The surface of the target covered by the binder was a patch of β-strands and their connecting loops, with one helical residue at its edge. It offered two kinds of chemistry: a greasy strip of small and branched side chains, and a polar rim rich in arginine with an acidic residue nearby. The target was a thioesterase from Sphingomonadaceae, and the binder was an antibody Fv made of one heavy-chain and one light-chain variable domain. Every structure and every effect described here was inferred with a structure prediction model, not measured at the bench, so whether any of these antibodies binds is unknown. Residues are numbered sequentially along each chain as shown, not by an antibody numbering scheme.

Target sequence: MAKPDPALLDPARYPFSCTIETRFSDLDVNMHINHVALAGMVEDGRVRFHQKIGYSDLLVNQSSMVANLQVDFLGEGQYPAAIAVHSAVGEVGRTSHRIINLVTQDGRLIALAQTTIVAVGPDGPSPLPDRFRQAIPQWMLRA

Starting antibody, heavy-chain then light-chain: VH: QVQLQQWGAGLLKPSETLSLTCGVYGESFSGKAWSWVRQPPGKRLEWIGEIIHIGFTIYHPSLKSRVTISLDMSKNQFSLNLTSVTAADTAVYFCARAPDLVSQYFAPWGQGTLVTVSS VL: DIQMTQSPSFVSASVGDRVTITCRASQGIDKKLAWYQQKPGKAPKLVIYAASKLQSGVPSRFSGSGSGTEFTLTISSLQPEDFATYYCQHYYSSISFGQGTKLEIK

Structure prediction before any mutation:
């Protein structure tokens, strides 16, 4: 596996963050947050980010579909401390966009995720609307 | 290192169906977009269309009624069918990989297949 | 529909020369631009993506710049293997290629 770009590992570069409480039931036999639960926390953080940016209101007669999720596990998550999910838009394409999520706990790097989301109209994948393209720069990964 | 190898018939008569296959070696389809691009003799490159691993396709509007791009996951191959060919479809056809699912710039490309449509 | 126009259509240059090729888009495409090198009978080879990022394995004498509607590809000191045709390509809201710039040995 290629190493993640170090620029993606700085929480300060992310325009949005939220916290998610950990649960005892999410632990594996080694008492660490299991990887399936962690992926679910990534999804939850991404959904909160989309709600913050008003993503569904930016679409025109379209829905969305997750086409790809990549997760790099960087460290072990623990209970009972909460985790932080930091969110940014990484790239905007013709019919899709990529969300980057950095997961931290008490300043430690836990995971980095990248999700590709395709805008889908009545006849299949369709171009992202101009209003989406105009709204997104404020939500891109900061320089 | 990922490599693309392509094959198919290079000589067609008008009204026949062009059929080309691209084998993908060294990686799976996920996380990338997989395209066909053609180049008429002495002319610029023309993008034909793309497919991603979940079966979504996008075709150039001028070719949409005649083109089909398909995946064969078991063989790690993708294909181009272009129906009702004419002399205007004479070109070198390339398969190409977009390393970024979101942004379609292409590396690597297949070796190319000259397709000639004659009477 | 975004049209890509390259200039010049043709460059005659010597080994060691500095060459600049321009690509203009009919509307803004941000930095969604790639440059390709193509030799006769061969597939195109990616040189630059995202307007200015050098593809892995491409010599550092190649560079790209630009944003919006005007883009350049520069070769700082031509080598014999650099004589080819160069194409720009946008991927902003659709995909299309420029008409090409042929770089020939003087």

In the starting complex, the second heavy-chain loop, CDR-H2, covered the greasy strip. Its I54 packed on target A67, its F56 on target M65, V118, V120 and P125, and its I58 on target T95 and P125, while the side chain of H53 hydrogen-bonded to the backbone of target A67. Charge pairs framed this core. Heavy-chain E50 formed a salt bridge with target R94, heavy-chain D100 in CDR-H3 with target R98, and light-chain K32 with target E91. Also in CDR-H3, L101 packed on target T116, V102 on target E91, V92 and H97, and Q104 hydrogen-bonded to target R94. On the light-chain side, Y92 packed on target R133 and I95 on target R94.

The first variant carried a single mutation, heavy-chain L101F, in CDR-H3. In the model it showed reduced binding to the target, and the parent sequence was kept. L101 had packed on target T116 alone, whereas F101 spread over target A67, T116 and V118. Its neighbor V102 shifted too, gaining contact with T116 and losing H97. A plausible reason is that the bulkier aromatic ring disturbed its surroundings more than its extra contacts repaid.

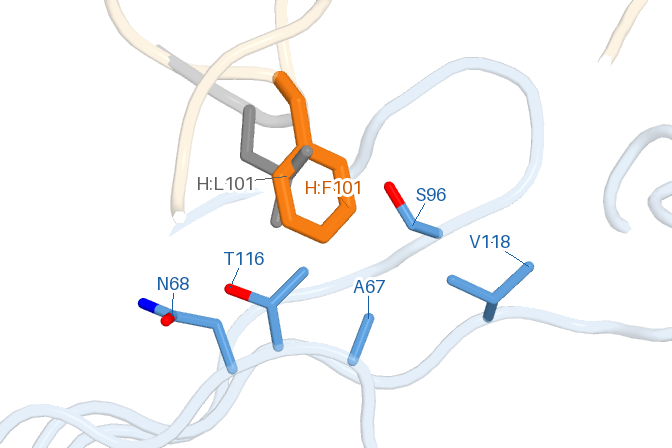
Heavy-chain L101F, with the old side chain in gray, the new one in orange, and target residues A67, N68, S96, T116 and V118 in blue. In every panel, a dashed line is a polar contact in that particular model; the description keeps to bonds found in a majority of the models.

Two CDR-H2 mutations came next, heavy-chain F56L + I58T. The model's reading was a probable gain in affinity, and both became part of the parent sequence. Compared with F56, L56 kept its packing on target M65 and P125 but gave up V118 and V120. T58 made only light contact with target R94 and P125, where I58 had packed on T95 and P125. Elsewhere, the unchanged heavy-chain K64 gained a salt bridge with target D123, and the backbone of L101 gained a hydrogen bond to target S96, while S103 lost its hydrogen bond to target E91. The new polar contacts may explain the gain, but this variant could not divide the credit between the two mutations.

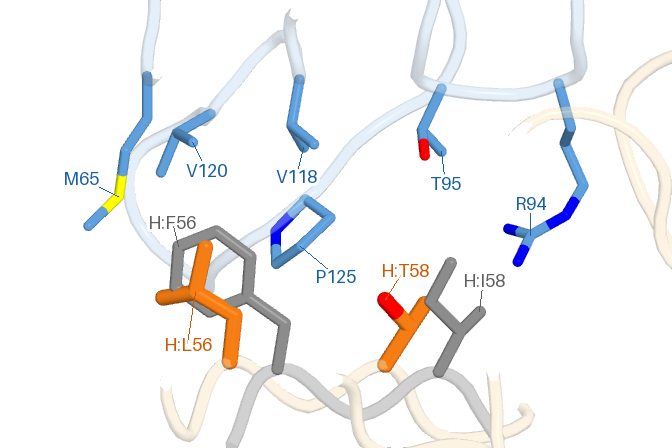
Heavy-chain F56L and I58T beside target residues M65, R94, T95, V118, V120 and P125.

The next variant paired a mutation in each chain, heavy-chain V102A + light-chain Y92I. In our computational screen, the pair was predicted to weaken binding severely, and the parent sequence stood. V102 had packed on target E91, S96, H97 and R98; no dependable contact was modelled for A102. Light-chain Y92 had packed on target R133 and hydrogen-bonded to it through its backbone; I92 kept neither contact with any confidence. Alanine is smaller than valine, and isoleucine lacks tyrosine's aromatic ring, so lost packing is a reasonable inference, though the harm could not be assigned to one site.

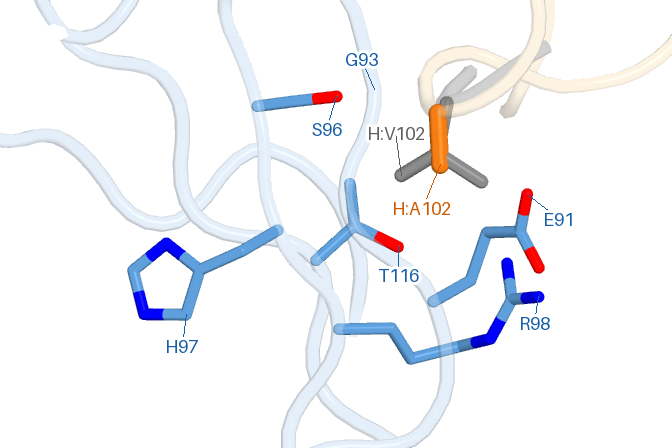
Heavy-chain V102A beside target residues E91, G93, S96, H97, R98 and T116.

The variant with heavy-chain I54L + light-chain S93T showed improved binding to the target in the model, and both mutations were carried forward. L54 packed on the same target residues as I54, M65 and A67. At light-chain position 93, serine had made only slight contact with target R94, P127 and R133, whereas threonine packed on R133. Threonine's extra methyl group may have helped there, but the two mutations were not tested apart, and the unchanged contacts of L54 do not show whether it contributed.

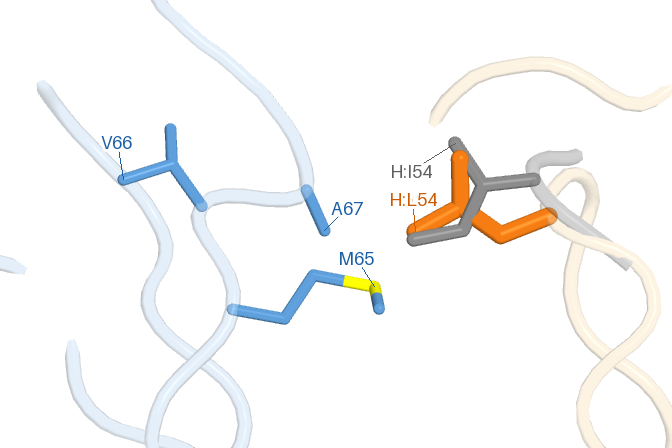
Heavy-chain I54L beside target residues M65, V66 and A67.

Light-chain Y91W, in CDR-L3, was read as probably making no real difference to affinity, so the parent sequence remained in place. Tyrosine and tryptophan alike made only faint contact with target R94. Heavy-chain Q104 did regain a hydrogen bond to R94, but without a predicted benefit. The likely reason for the flat result is that this side chain has little to do with the target.

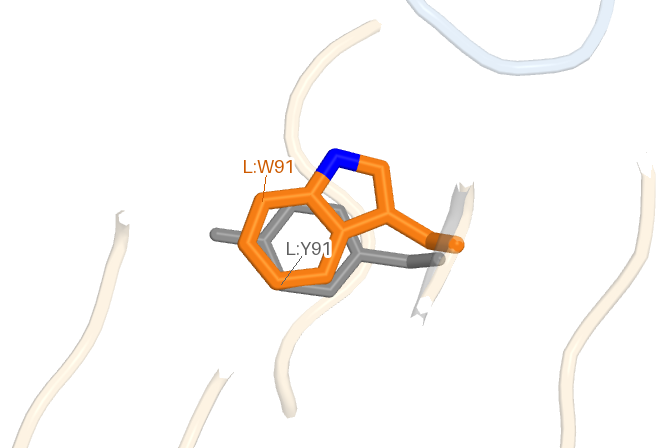
Light-chain Y91W, with no target residue close enough to be drawn.

Heavy-chain D100S, in CDR-H3, was predicted in our computational screen to leave binding unchanged, and it was not adopted. D100 had formed a salt bridge with target R98, while S100 only grazed that arginine. Nearby, heavy-chain S103 gained a hydrogen bond to target E91. That new bond may have offset the lost charge pair, but the contacts alone do not settle the matter.

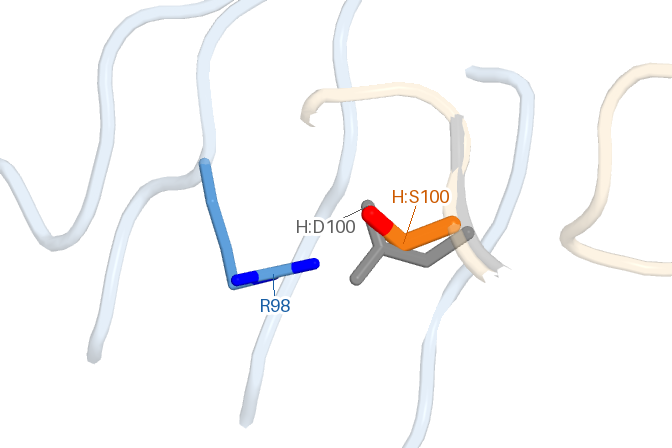
Heavy-chain D100S beside target residue R98.

The heavy-chain Q104E variant showed improved binding to the target in the model, and the mutation entered the parent sequence. Q104 sat in CDR-H3, touching target R94 only lightly. E104 formed a salt bridge with it. The inference is simple: a negative charge suits a positively charged arginine better than a neutral amide of similar size.

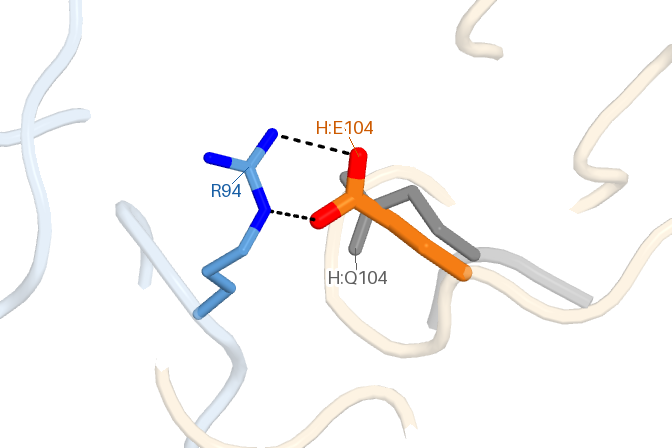
Heavy-chain Q104E beside target residue R94.

Light-chain Y92E was read as a probable loss in affinity, and the parent sequence was retained. E92 formed a salt bridge with target R133, replacing both the packing of Y92 and its backbone hydrogen bond. Two contacts elsewhere also vanished: the backbone hydrogen bond from heavy-chain L101 to target S96, and the salt bridge between light-chain K32 and target E91. The new charge pair was apparently too little to make up for these losses.

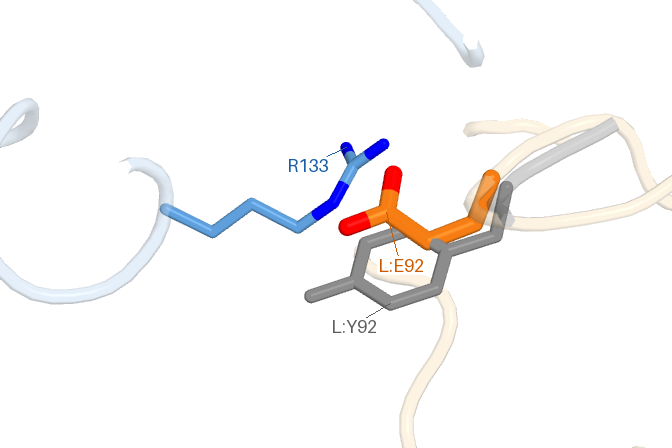
Light-chain Y92E beside target residue R133.

Heavy-chain T58I, which restored the starting residue at this CDR-H2 position, was predicted in our computational screen to weaken binding. The parent sequence kept its threonine. The side chain of T58 had hydrogen-bonded to the backbone of target P125; I58 made only light contact with target R94, T95 and P125. Isoleucine has no polar group to form that bond, which probably accounts for the loss. The result also suggests that threonine contributed to the earlier gain of F56L + I58T.

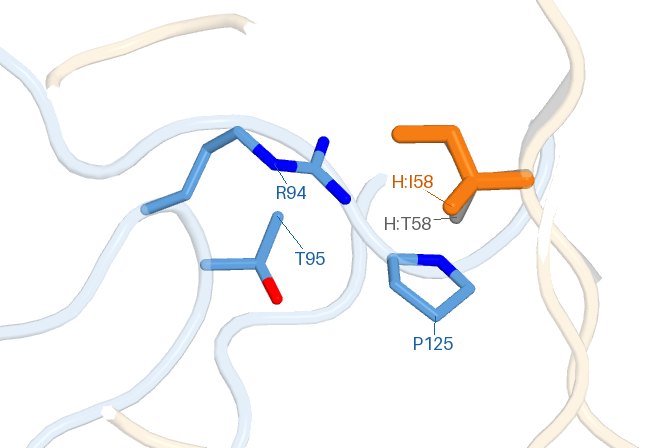
Heavy-chain T58I beside target residues R94, T95 and P125.

The heavy-chain E104W variant showed greatly reduced binding to the target in the model, and the mutation was dropped. E104 had held target R94 in a salt bridge, while W104 merely packed on it. Tryptophan can stack against an arginine, but it carries no negative charge, and the large predicted loss suggests that charge mattered more here than aromatic surface.

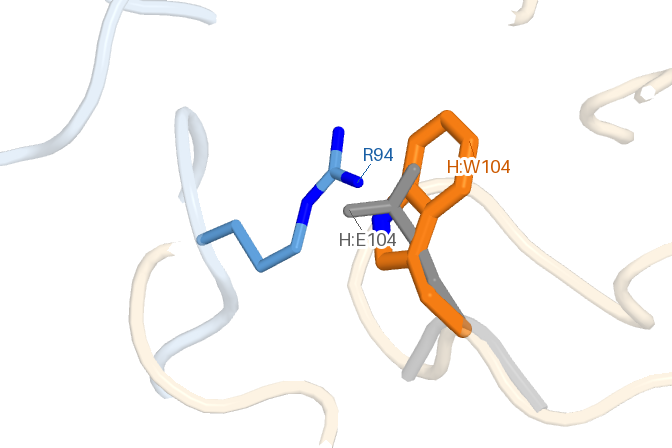
Heavy-chain E104W beside target residue R94.

Heavy-chain L56M, in CDR-H2, was read as probably making no real difference to affinity, and the parent sequence was unchanged. L56 now packed on target P125 alone, while M56 reached M65, V120 and P125. The wider contact brought no predicted benefit, perhaps because the two side chains are similar in size and greasiness.

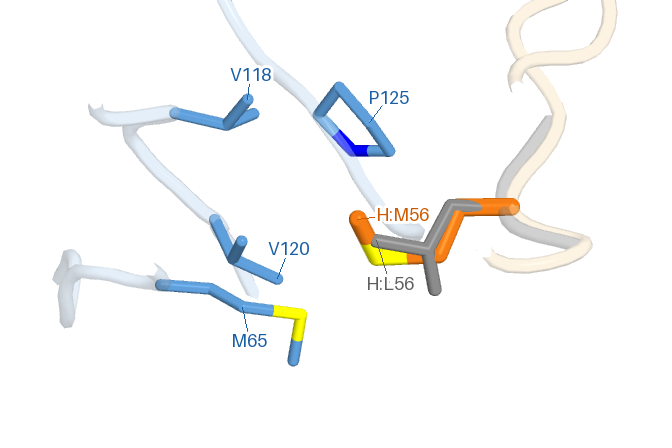
Heavy-chain L56M beside target residues M65, V118, V120 and P125.

Heavy-chain G31Y, in CDR-H1, was predicted in our computational screen to leave binding unchanged, and it was not carried forward. G31 had lightly touched target N68; Y31 packed on it. One added contact at this position evidently counted for little in the model, and the contacts do not show why.

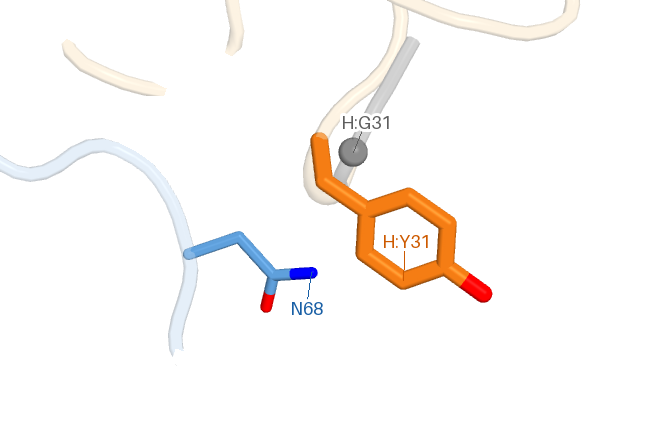
Heavy-chain G31Y beside target residue N68.

The next variant changed two neighbors in CDR-L3, light-chain Y91S + Y92P. In the model it showed greatly reduced binding to the target, and the parent sequence was kept. S91 made the same faint contact with target R94 as Y91. P92 kept the backbone hydrogen bond to target R133 but lost the packing of Y92, and light-chain T93 lost its packing on R133 as well. Heavy-chain E104 exchanged its salt bridge with target R94 for a hydrogen bond to that residue's backbone and packing on G93. Loss of the aromatic ring at position 92 is a likely contributor, though the pair was not separated.

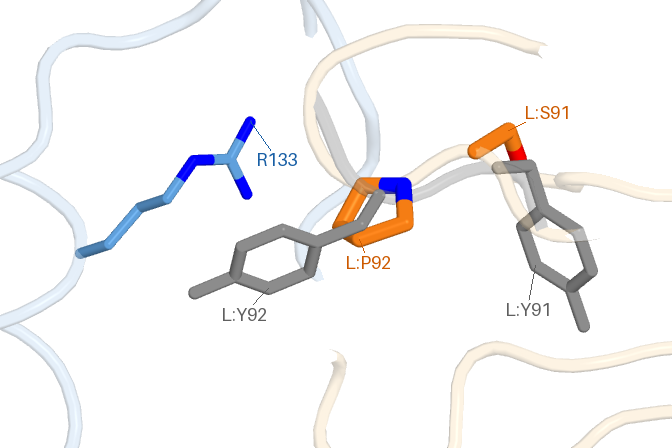
Light-chain Y92P and Y91S beside target residue R133.

Heavy-chain T57I, in CDR-H2, was read as probably making no real difference to affinity, and the parent sequence stood. Threonine and isoleucine alike made only slight contact with target D123, G124 and P125. With so little contact before or after, the exchange of a polar side chain for a greasy one probably had little to act on.

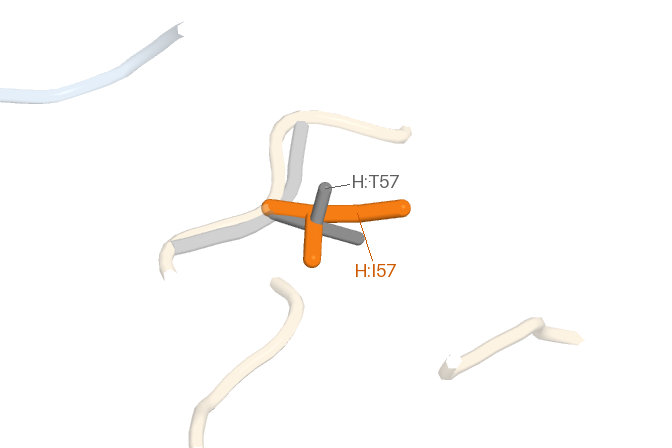
Heavy-chain T57I, with no target residue close enough to be drawn.

Heavy-chain E50Y + D100Q, one mutation in CDR-H2 and one in CDR-H3, was predicted in our computational screen to weaken binding severely, and neither was adopted. Both replaced a salt bridge with a hydrogen bond, Y50 to target R94 and Q100 to target R98. Heavy-chain S103 gained a hydrogen bond to target E91, but light-chain Y92 lost its packing on R133. Removing two negative charges from an arginine-rich surface is a probable cause. D100S alone had been neutral, which draws suspicion to E50Y without proving it.

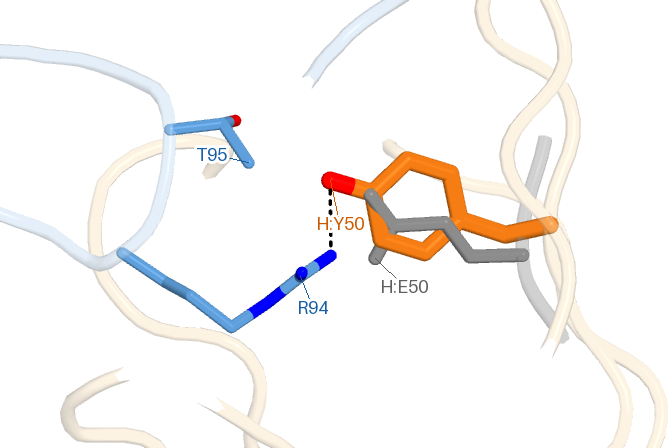
Heavy-chain E50Y beside target residues R94 and T95.

The light-chain S94G variant showed unchanged binding to the target in the model, and the parent sequence kept its serine. Both residues, in CDR-L3, touched target R94 only in passing, so the small serine side chain probably added little.

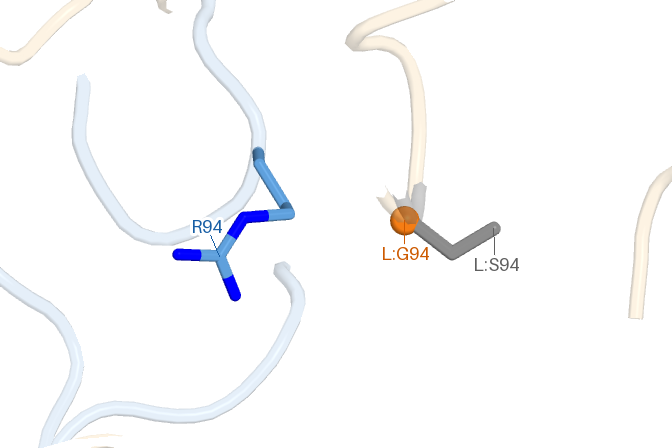
Light-chain S94G beside target residue R94.

Heavy-chain I52T + L56F, both in CDR-H2, was read as a probable loss in affinity, and the parent sequence was retained. I52 had lightly touched target V118; T52 had no steady contact. F56 packed on target M65, V120 and P125, more than L56 did. Around them, T58 exchanged its hydrogen bond to the backbone of P125 for one to R94 and packed on P125, and E104 added packing on R94. H53 lost its packing on target A67, and light-chain I95 its packing on R94. The bulkier phenylalanine may have disturbed these neighbors, but I52T could have contributed too.

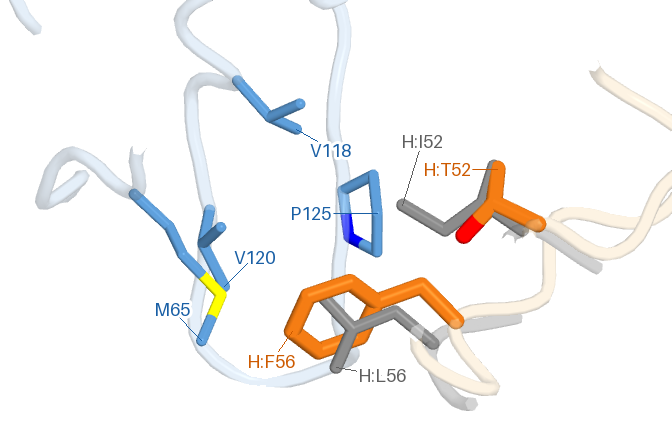
Heavy-chain L56F and I52T beside target residues M65, V118, V120 and P125.

The best design overall was therefore the parent sequence that already held heavy-chain I54L, F56L, I58T and Q104E with light-chain S93T. It was predicted to bind far better than the starting antibody, with a confidently modelled interface.

Final antibody, heavy-chain then light-chain: VH: QVQLQQWGAGLLKPSETLSLTCGVYGESFSGKAWSWVRQPPGKRLEWIGEIIHLGLTTYHPSLKSRVTISLDMSKNQFSLNLTSVTAADTAVYFCARAPDLVSEYFAPWGQGTLVTVSS VL: DIQMTQSPSFVSASVGDRVTITCRASQGIDKKLAWYQQKPGKAPKLVIYAASKLQSGVPSRFSGSGSGTEFTLTISSLQPEDFATYYCQHYYTSISFGQGTKLEIK

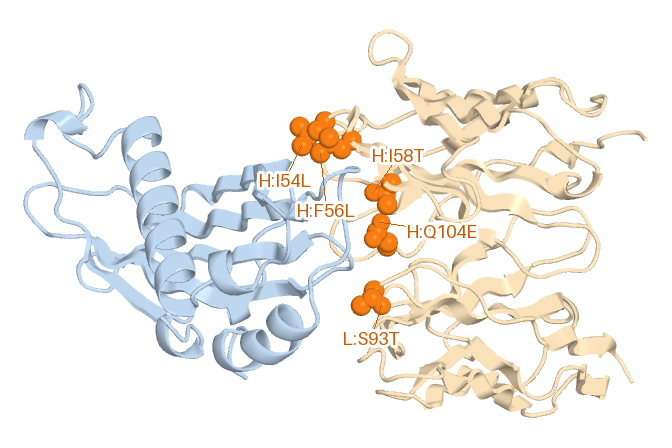
The whole final complex, with the target in pale blue, the antibody in pale orange, and the side chains that differ from the start as orange spheres.

What the predictions favor on this target is negative charge facing its arginines. The clearest case is heavy-chain position 104, where glutamate surpassed glutamine and tryptophan was much worse. Heavy-chain E50 also faces R94 and is best kept, although its replacement was tested only alongside D100Q. The charge at D100 looks less essential, since serine was tolerated there.

Light-chain position 92 favors tyrosine, packed on R133. Glutamate was worse despite a new salt bridge, and isoleucine and proline appeared only in pairs that fared much worse. Threonine beside it at position 93 is a reasonable choice, though its benefit was never isolated.

In CDR-H2, heavy-chain position 58 favors a small polar side chain that can hydrogen-bond to the backbone of P125; isoleucine there was worse. Position 56 accepts leucine or methionine, while phenylalanine looks less suitable, with the caution that it was never tested alone. Leucine at position 54 packs well on A67, but its own effect is likewise unresolved. In CDR-H3, leucine is preferred to phenylalanine at position 101, and valine at 102 is worth keeping, though alanine was tried only in a pair.

Light-chain positions 91 and 94 and heavy-chain positions 31 and 57 offered little leverage in the changes tried singly. The broader caution is against counting contacts: several larger side chains touched more of this target without any predicted gain.